# Designing a minibinder against a TusA-related sulfurtransferase

The target is a TusA-related sulfurtransferase.

Target sequence: MSPESPEPTEPPDQPEPPVVDARGLRCPLPVIRLAQAAKDLPAGALVEVWATDPAARADVPAWCRMRGHELVATTELDQGTDGAHTAYRVRLGG

Starting minibinder: GESSKVKKVKRMAKEAAEKTGDKKVKEFAENFEEEIETSPAARMAVENVDEFDSVEQAAEFIKAII

Folding the sequences together gives this model.
Amino acid sequence: MSPESPEPTEPPDQPEPPVVDARGLRCPLPVIRLAQAAKDLPAGALVEVWATDPAARADVPAWCRMRGHELVATTELDQGTDGAHTAYRVRLGG
Amino acid sequence: GESSKVKKVKRMAKEAAEKTGDKKVKEFAENFEEEIETSPAARMAVENVDEFDSVEQAAEFIKAII
Repeated sequence: MSPESPEPTEPPDQPEPPVVDARGLRCPLPVIRLAQAAKDLPAGALVEVWATDPAARADVPAWCRMRGHELVATTELDQGTDGAHTAYRVRLGG
Repeated sequence: GESSKVKKVKRMAKEAAEKTGDKKVKEFAENFEEEIETSPAARMAVENVDEFDSVEQAAEFIKAII
């Protein structure tokens, strides 16, 4: 049994939530992009933002609290030399 | 150090409200200084004010967090 976190390197063969790719963008852009994507989604939907700016670790949870959304997972991903990022999965409230 | 950033957010938010005509952005601008210690949105704006590239980007950020 591995003590490491589960490895979410590939999604299952069912659809994944929409992904907002904000890697390489610095604040405030990851939150802006996440919010723009969320406007098109109904309450209860999932959306995921990928960010490399460490400010997103504070900004995404704060945004969720302000908007009544739920941060359901935070996953640190390392995909080799150019793949490191954090994935924030959010369930939209409403 | 927050006095300079607070003044920047106040000025930026007023400009954003004027440019967009958005009622919620205007409310944010009007209440900002009174709510800075208690409002997560006001704190996020202060923490990020030096990163905005334009008043338009600031308006989009304010709309995202309110």

Every structure and binding change described here is computed, not measured.

## Binder position 51 and its surroundings

Is E51R+I65K predicted to improve recognition of the target? No, predicted recognition worsens. In the starting design, binder Glu51 on helix 3 forms a salt bridge with target Arg26 and rests against Cys27, while binder Ile65 on helix 4 packs against target Met66. The variant has no reliable placement. Charge repulsion from Arg26 or a lost hydrophobic contact could be responsible.

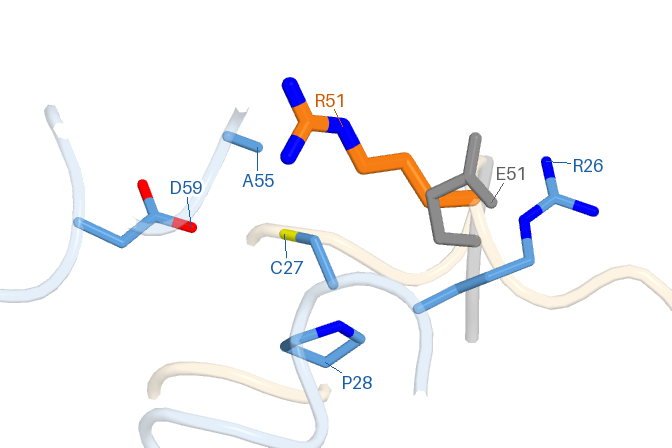
E51R beside target Arg26, Cys27 and Pro28, with the old side chain gray, the new one orange and target residues blue. Only one of the repeated predictions is pictured each time, with dashes for its possible hydrogen bonds; the text follows the consensus of the predictions, so the two can differ.

True or false: N48D+A64S strengthens predicted binding. False; modelled binding gets weaker. Binder Asn48 lies against target Cys27, and binder Ala64 makes a backbone hydrogen bond to target Trp63. The variant's position is uncertain, but an acid at 48 may sit poorly near target Asp59.

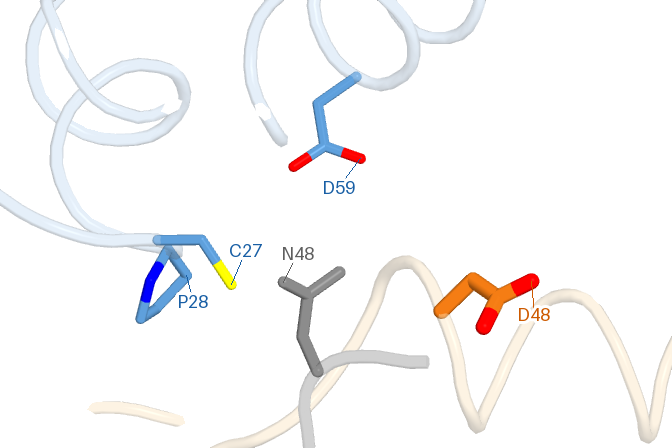
N48D, laid onto the earlier design's pose, with target Cys27, Pro28 and Asp59.

Can E51Y+F61I be expected to out-bind the running best? No, it falls short, and the model cannot place it with confidence. The design gives up both the Glu51 salt bridge and the ring of binder Phe61, which covers target Pro28, Val31 and Ile32. A branched isoleucine may fit that hydrophobic patch less well.

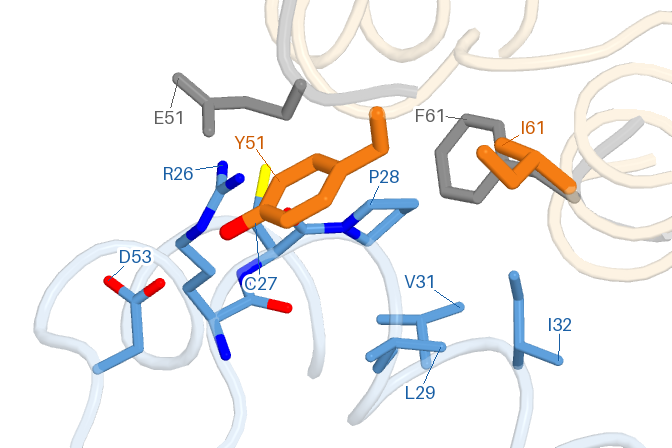
E51Y+F61I, laid onto the earlier design's pose, with target Arg26, Pro28, Val31 and Ile32.

What binding outcome is expected for E51Q+D53E? It is likely comparable to the running best, so the starting design stays. Binder Gln51 keeps the contact with target Cys27 but loses the salt bridge, and binder loop position 53 no longer grazes target Arg26. The bridge appears dispensable.

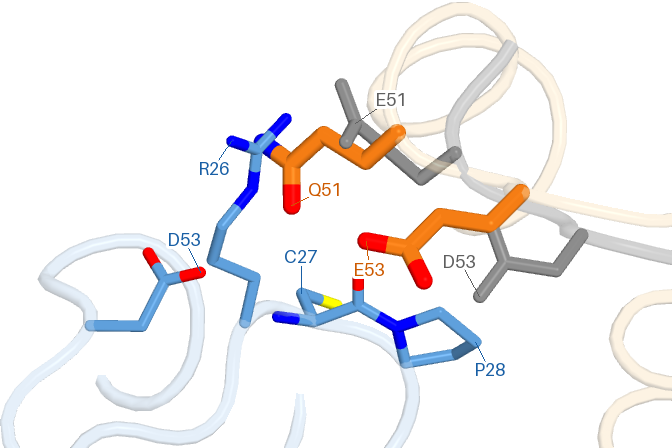
E51Q+D53E near target Arg26, Cys27 and Pro28.

Does E51F+E60K confer better recognition in the model? No, predicted recognition worsens, and no dependable binding mode emerges. Besides changing binder position 51, this design reverses the charge of binder Glu60, which packs against target Ile32. The harm could come from either substitution.

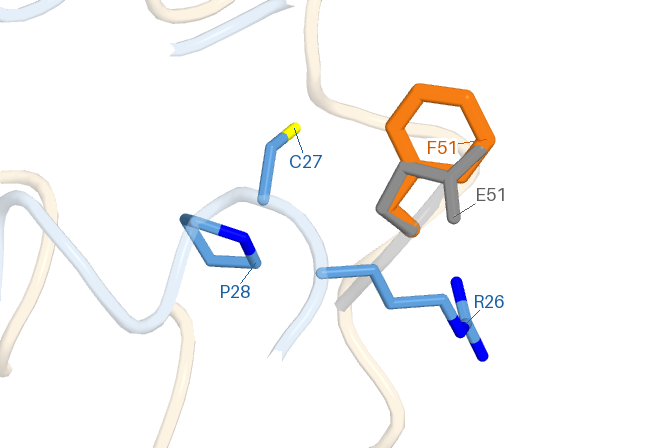
E51F, laid onto the earlier design's pose, with target Arg26, Cys27 and Pro28.

True or false: E47R+E51Q is predicted to strengthen binding. True, it improves and becomes the running best. Binder Glu47 has no lasting contact, whereas Arg47 forms a salt bridge with target Asp59. Binder Gln51 only brushes target Arg26, Cys27 and Pro28. Since E51Q earlier appeared in a tie, the new charge pair is the likelier cause, though it is not tested alone.

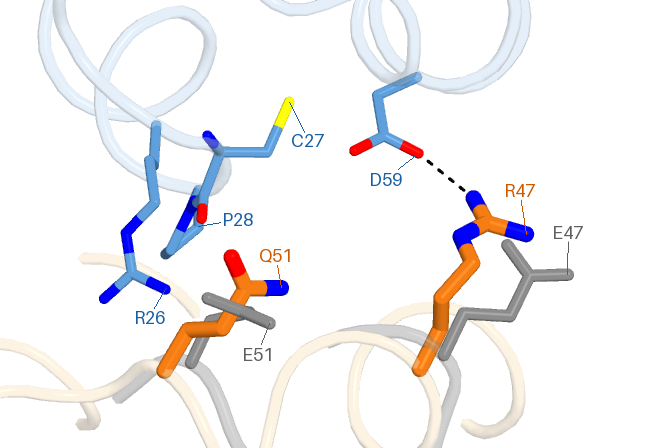
E47R+E51Q with target Arg26, Cys27, Pro28 and Asp59.

Can E35D+Q51F out-bind the running best in the prediction? Yes, it can, and both substitutions are kept. Binder position 35, on helix 2, stays off the interface, but Phe51 replaces glutamine's light touch with packing against target Pro28, Leu29 and Ile32. Binder Ala64 trades its hydrogen bond for contact with target Ile32, binder Ile65 reaches target Trp63, and binder Phe52 leaves Pro28. Added hydrophobic burial plausibly helps. The earlier loss with Phe51 may therefore reflect E60K or the different background.

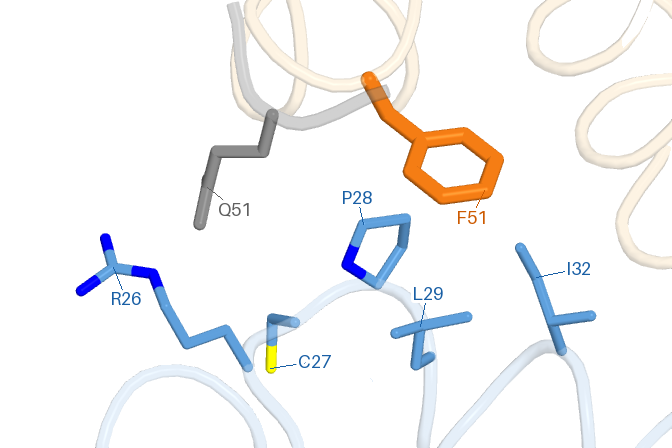
Q51F with target Pro28, Leu29 and Ile32.

## Helices 3 and 4 around target Pro28 and Asp59

How is N48S+A64E expected to bind relative to the running best? It is likely far weaker, with no trustworthy placement. Binder Asn48 now touches target Pro28 and hydrogen-bonds to Asp59, which a shorter serine may not reach. Glutamate also brings bulk and charge to where binder Ala64 meets target Ile32.

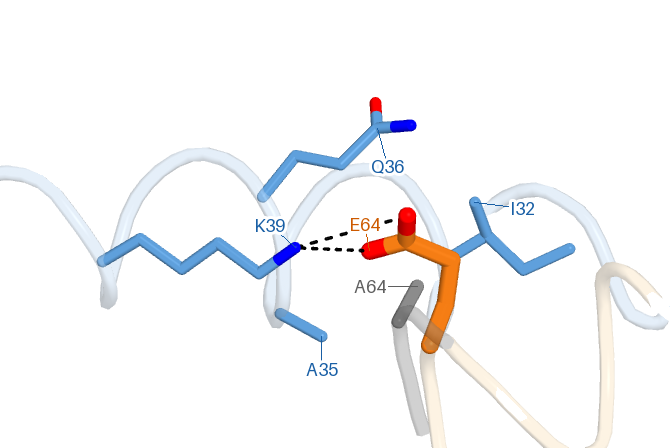
A64E with target Ile32, Ala35, Gln36 and Lys39.

Is recognition predicted to improve with F51M+F61Y? No, it worsens sharply, and the model finds no convincing arrangement. Binder Phe51 and Phe61 both pack against target Pro28 and Ile32. Methionine removes one ring and tyrosine adds a polar hydroxyl to the other, so either could disturb this nonpolar cluster.

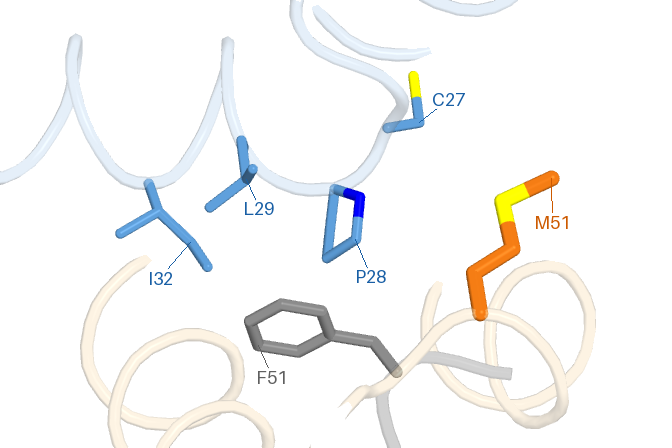
F51M with target Cys27, Pro28, Leu29 and Ile32.

True or false: N48K+Q57M strengthens modelled binding. True, predicted binding improves, and this design takes over as the running best. Binder Lys48 turns the hydrogen bond with target Asp59 into a salt bridge and lies along Cys27. Binder Met57 packs against target Pro28 and Leu29, where Gln57 had no lasting contact. The binder also shifts: its Phe51 moves over to target Cys27, its Phe52 returns to Pro28, and its Met44 meets Met66. Charge pairing and hydrophobic packing may both contribute.

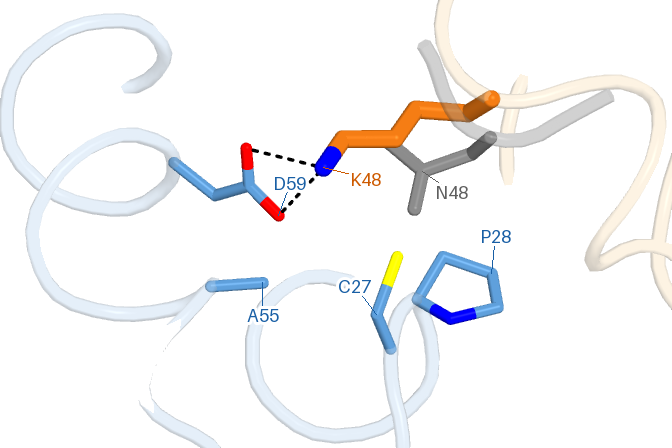
N48K with target Cys27, Pro28 and Asp59.

Can E37H+A45V be expected to out-bind the running best? Yes, it can, and both substitutions carry forward. Neither binder position, 37 on helix 2 or 45 on helix 3, touches the target consistently before or after. The contacts do not explain this gain.

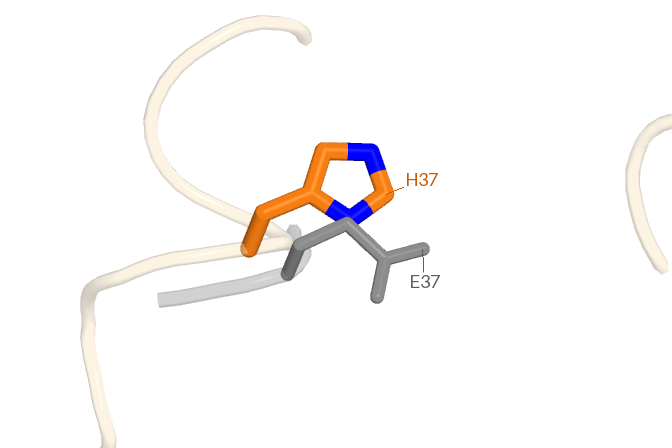
E37H, with no target residue close enough to be drawn.

What is the expected binding outcome of F61M+I66V? It is likely much worse than the running best. Binder Met61 still meets target Pro28 and Ile32, but Val66 loses the faint contact Ile66 had with target Arg67, and binder Met44 leaves target Ala62. Every design replacing Phe61 has lost ground, suggesting that its flat, nonpolar ring fits best, although none changes it alone.

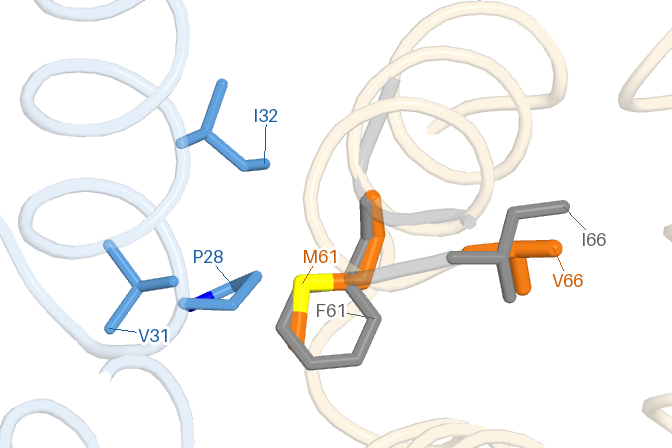
F61M+I66V with target Pro28, Val31 and Ile32.

Does K48N+K63F improve computed recognition? No, it becomes far poorer. Binder Asn48 touches target Pro28 but gives up lysine's Cys27 contact and Asp59 salt bridge, and binder Met44 loses target Ala62. Binder position 63 goes from grazing target Arg67 to a backbone hydrogen bond with it, and binder Phe61 gains target Val31. These gains seem unable to replace the charge pair, though Phe63 may carry its own cost.

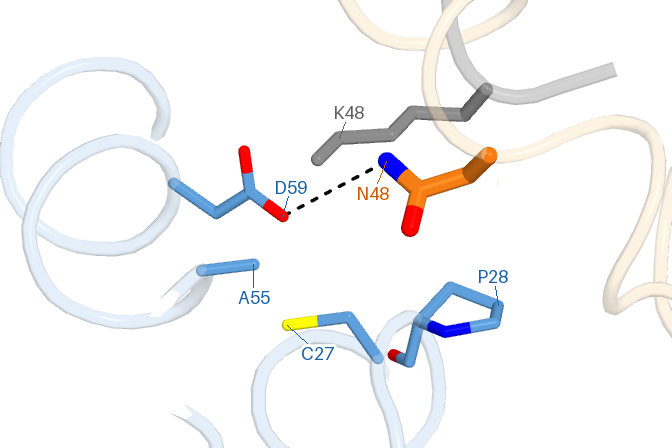
K48N with target Cys27, Pro28 and Asp59.

## The side facing target Arg65, Met66 and Arg67

True or false: P40E+D53E+I66Q is expected to strengthen binding. True, predicted binding improves, making this the running best. Binder Glu40 keeps proline's contact with target Met66 and adds a salt bridge to Arg65. Binder Gln66 makes a backbone hydrogen bond to target Arg67, which Ile66 only grazed, while binder position 53 stays clear of the target. Binder Phe61 gains target Val31 as binder Met44 leaves Met66. The new polar contacts are a plausible source of the gain.

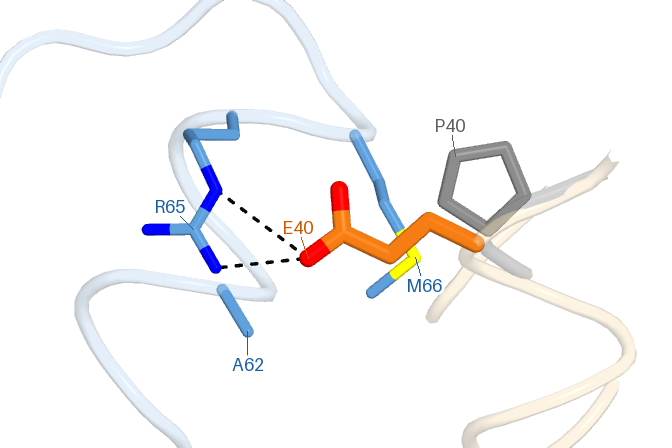
P40E with target Ala62, Arg65 and Met66.

Can A64Y+I65F out-bind the running best in the model? No, it falls far short. Binder Ala64 makes backbone hydrogen bonds to target Trp63 and Arg67; Tyr64 loses the latter while reaching Ala35, Gln36 and Lys39. Binder Phe65 extends isoleucine's contact with target Met66 to Val31 and Trp63, and binder Met44 regains Met66. Despite the wider contact, the bulky rings may keep helix 4 from seating well.

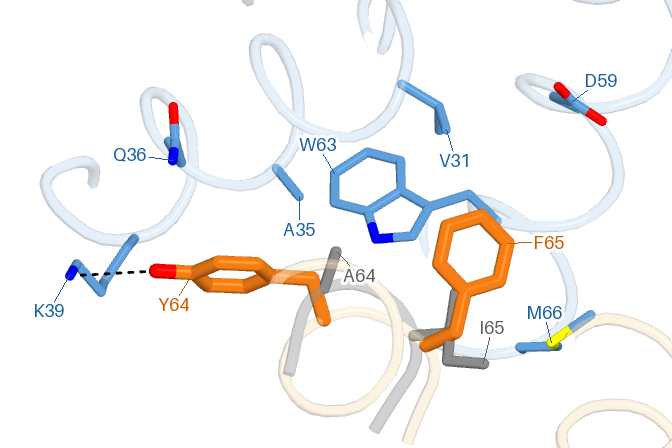
A64Y+I65F with target Val31, Ala35, Gln36, Lys39, Trp63 and Met66.

How is A41L+A64E+I65Y expected to compare with the running best? Its binding is likely severely impaired. Binder Leu41, like alanine, only skims target Met66. Binder Glu64 touches target Ala35 and forms a salt bridge with Lys39, and binder Tyr65 meets target Val31, Trp63 and Met66. However, position 64 loses its hydrogen bond to target Trp63, binder Gln66 loses its bond to target Arg67, and binder Glu60 leaves target Ile32. Larger side chains again seem to disturb the seating of helix 4.

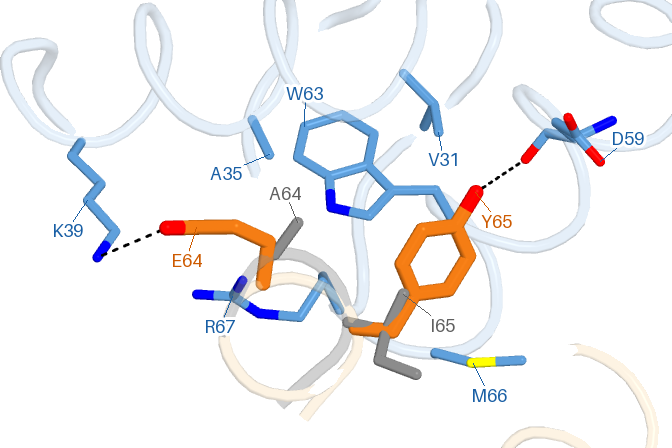
A64E+I65Y with target Val31, Ala35, Lys39, Trp63, Met66 and Arg67.

Is E40P+Q66I predicted to improve recognition? No, predicted recognition worsens. The binder loses the salt bridge to target Arg65 and the hydrogen bond to Arg67. Its Pro40 and Ile66 make only glancing contacts, though its Met44 returns to target Met66. Because binder Glu53 remains, this reversal shows that Glu40 and Gln66 help as a pair, without separating their shares.

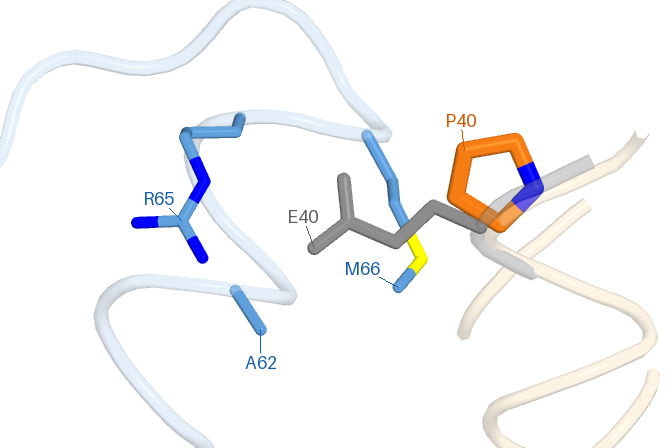
E40P with target Ala62, Arg65 and Met66.

True or false: E40T+K48R strengthens predicted binding. False; modelled binding gets much weaker. Binder Arg48 keeps lysine's contacts with target Cys27 and Asp59. Binder Thr40 still touches target Met66, now joined by binder Met44, but cannot form the salt bridge with target Arg65. That missing bridge is the visible explanation, although arginine's larger head group may also fit less well.

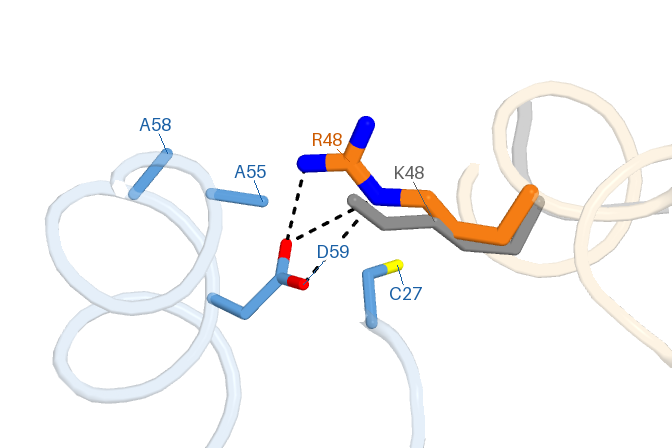
K48R with target Cys27, Ala55, Ala58 and Asp59.

## What this target wants from a binder

The best design carries E35D+E37H+P40E+A45V+E47R+N48K+E51F+D53E+Q57M+I66Q. It is predicted to bind far better than the starting design, with a confidently modelled interface.

Final sequence: GESSKVKKVKRMAKEAAEKTGDKKVKEFAENFEEDIHTSEAARMVVRKVDFFESVEMAAEFIKAIQ

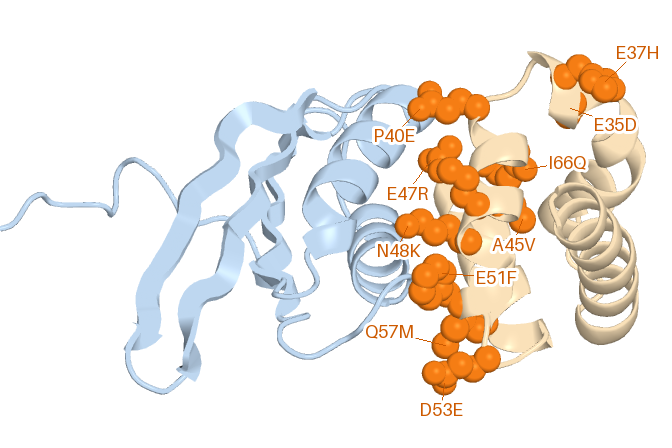
The final complex, with the target pale blue, the binder pale orange and the side chains that differ from the start as orange spheres.

The predictions favor a hydrophobic center. Binder Phe61 covers target Pro28, Val31 and Ile32, supported by binder Phe51, Phe52 and Met57 over target Cys27 to Leu29. Binder Met44 rests against target Asp59 and Ala62, and binder Glu60 packs against target Ile32 and hydrogen-bonds to Gln36.

Around that center, they favor complementary charges: lysine at binder position 48 for target Asp59, and glutamate at binder position 40 for target Arg65. Binder Arg47 arrives with a gain but is not among the final steady contacts. At the binder's C-terminal end, they favor a small Ala64 and a polar Gln66, whose backbone hydrogen bonds engage the target's Trp63 and Arg67, with Ile65 against target Met66.

The predictions disfavor designs that replace binder Phe61, remove either salt bridge, enlarge position 64, or put lysine or an aromatic ring at 65, even when new contacts appear. Because the substitutions are always tested in groups, these preferences for individual positions remain inferences.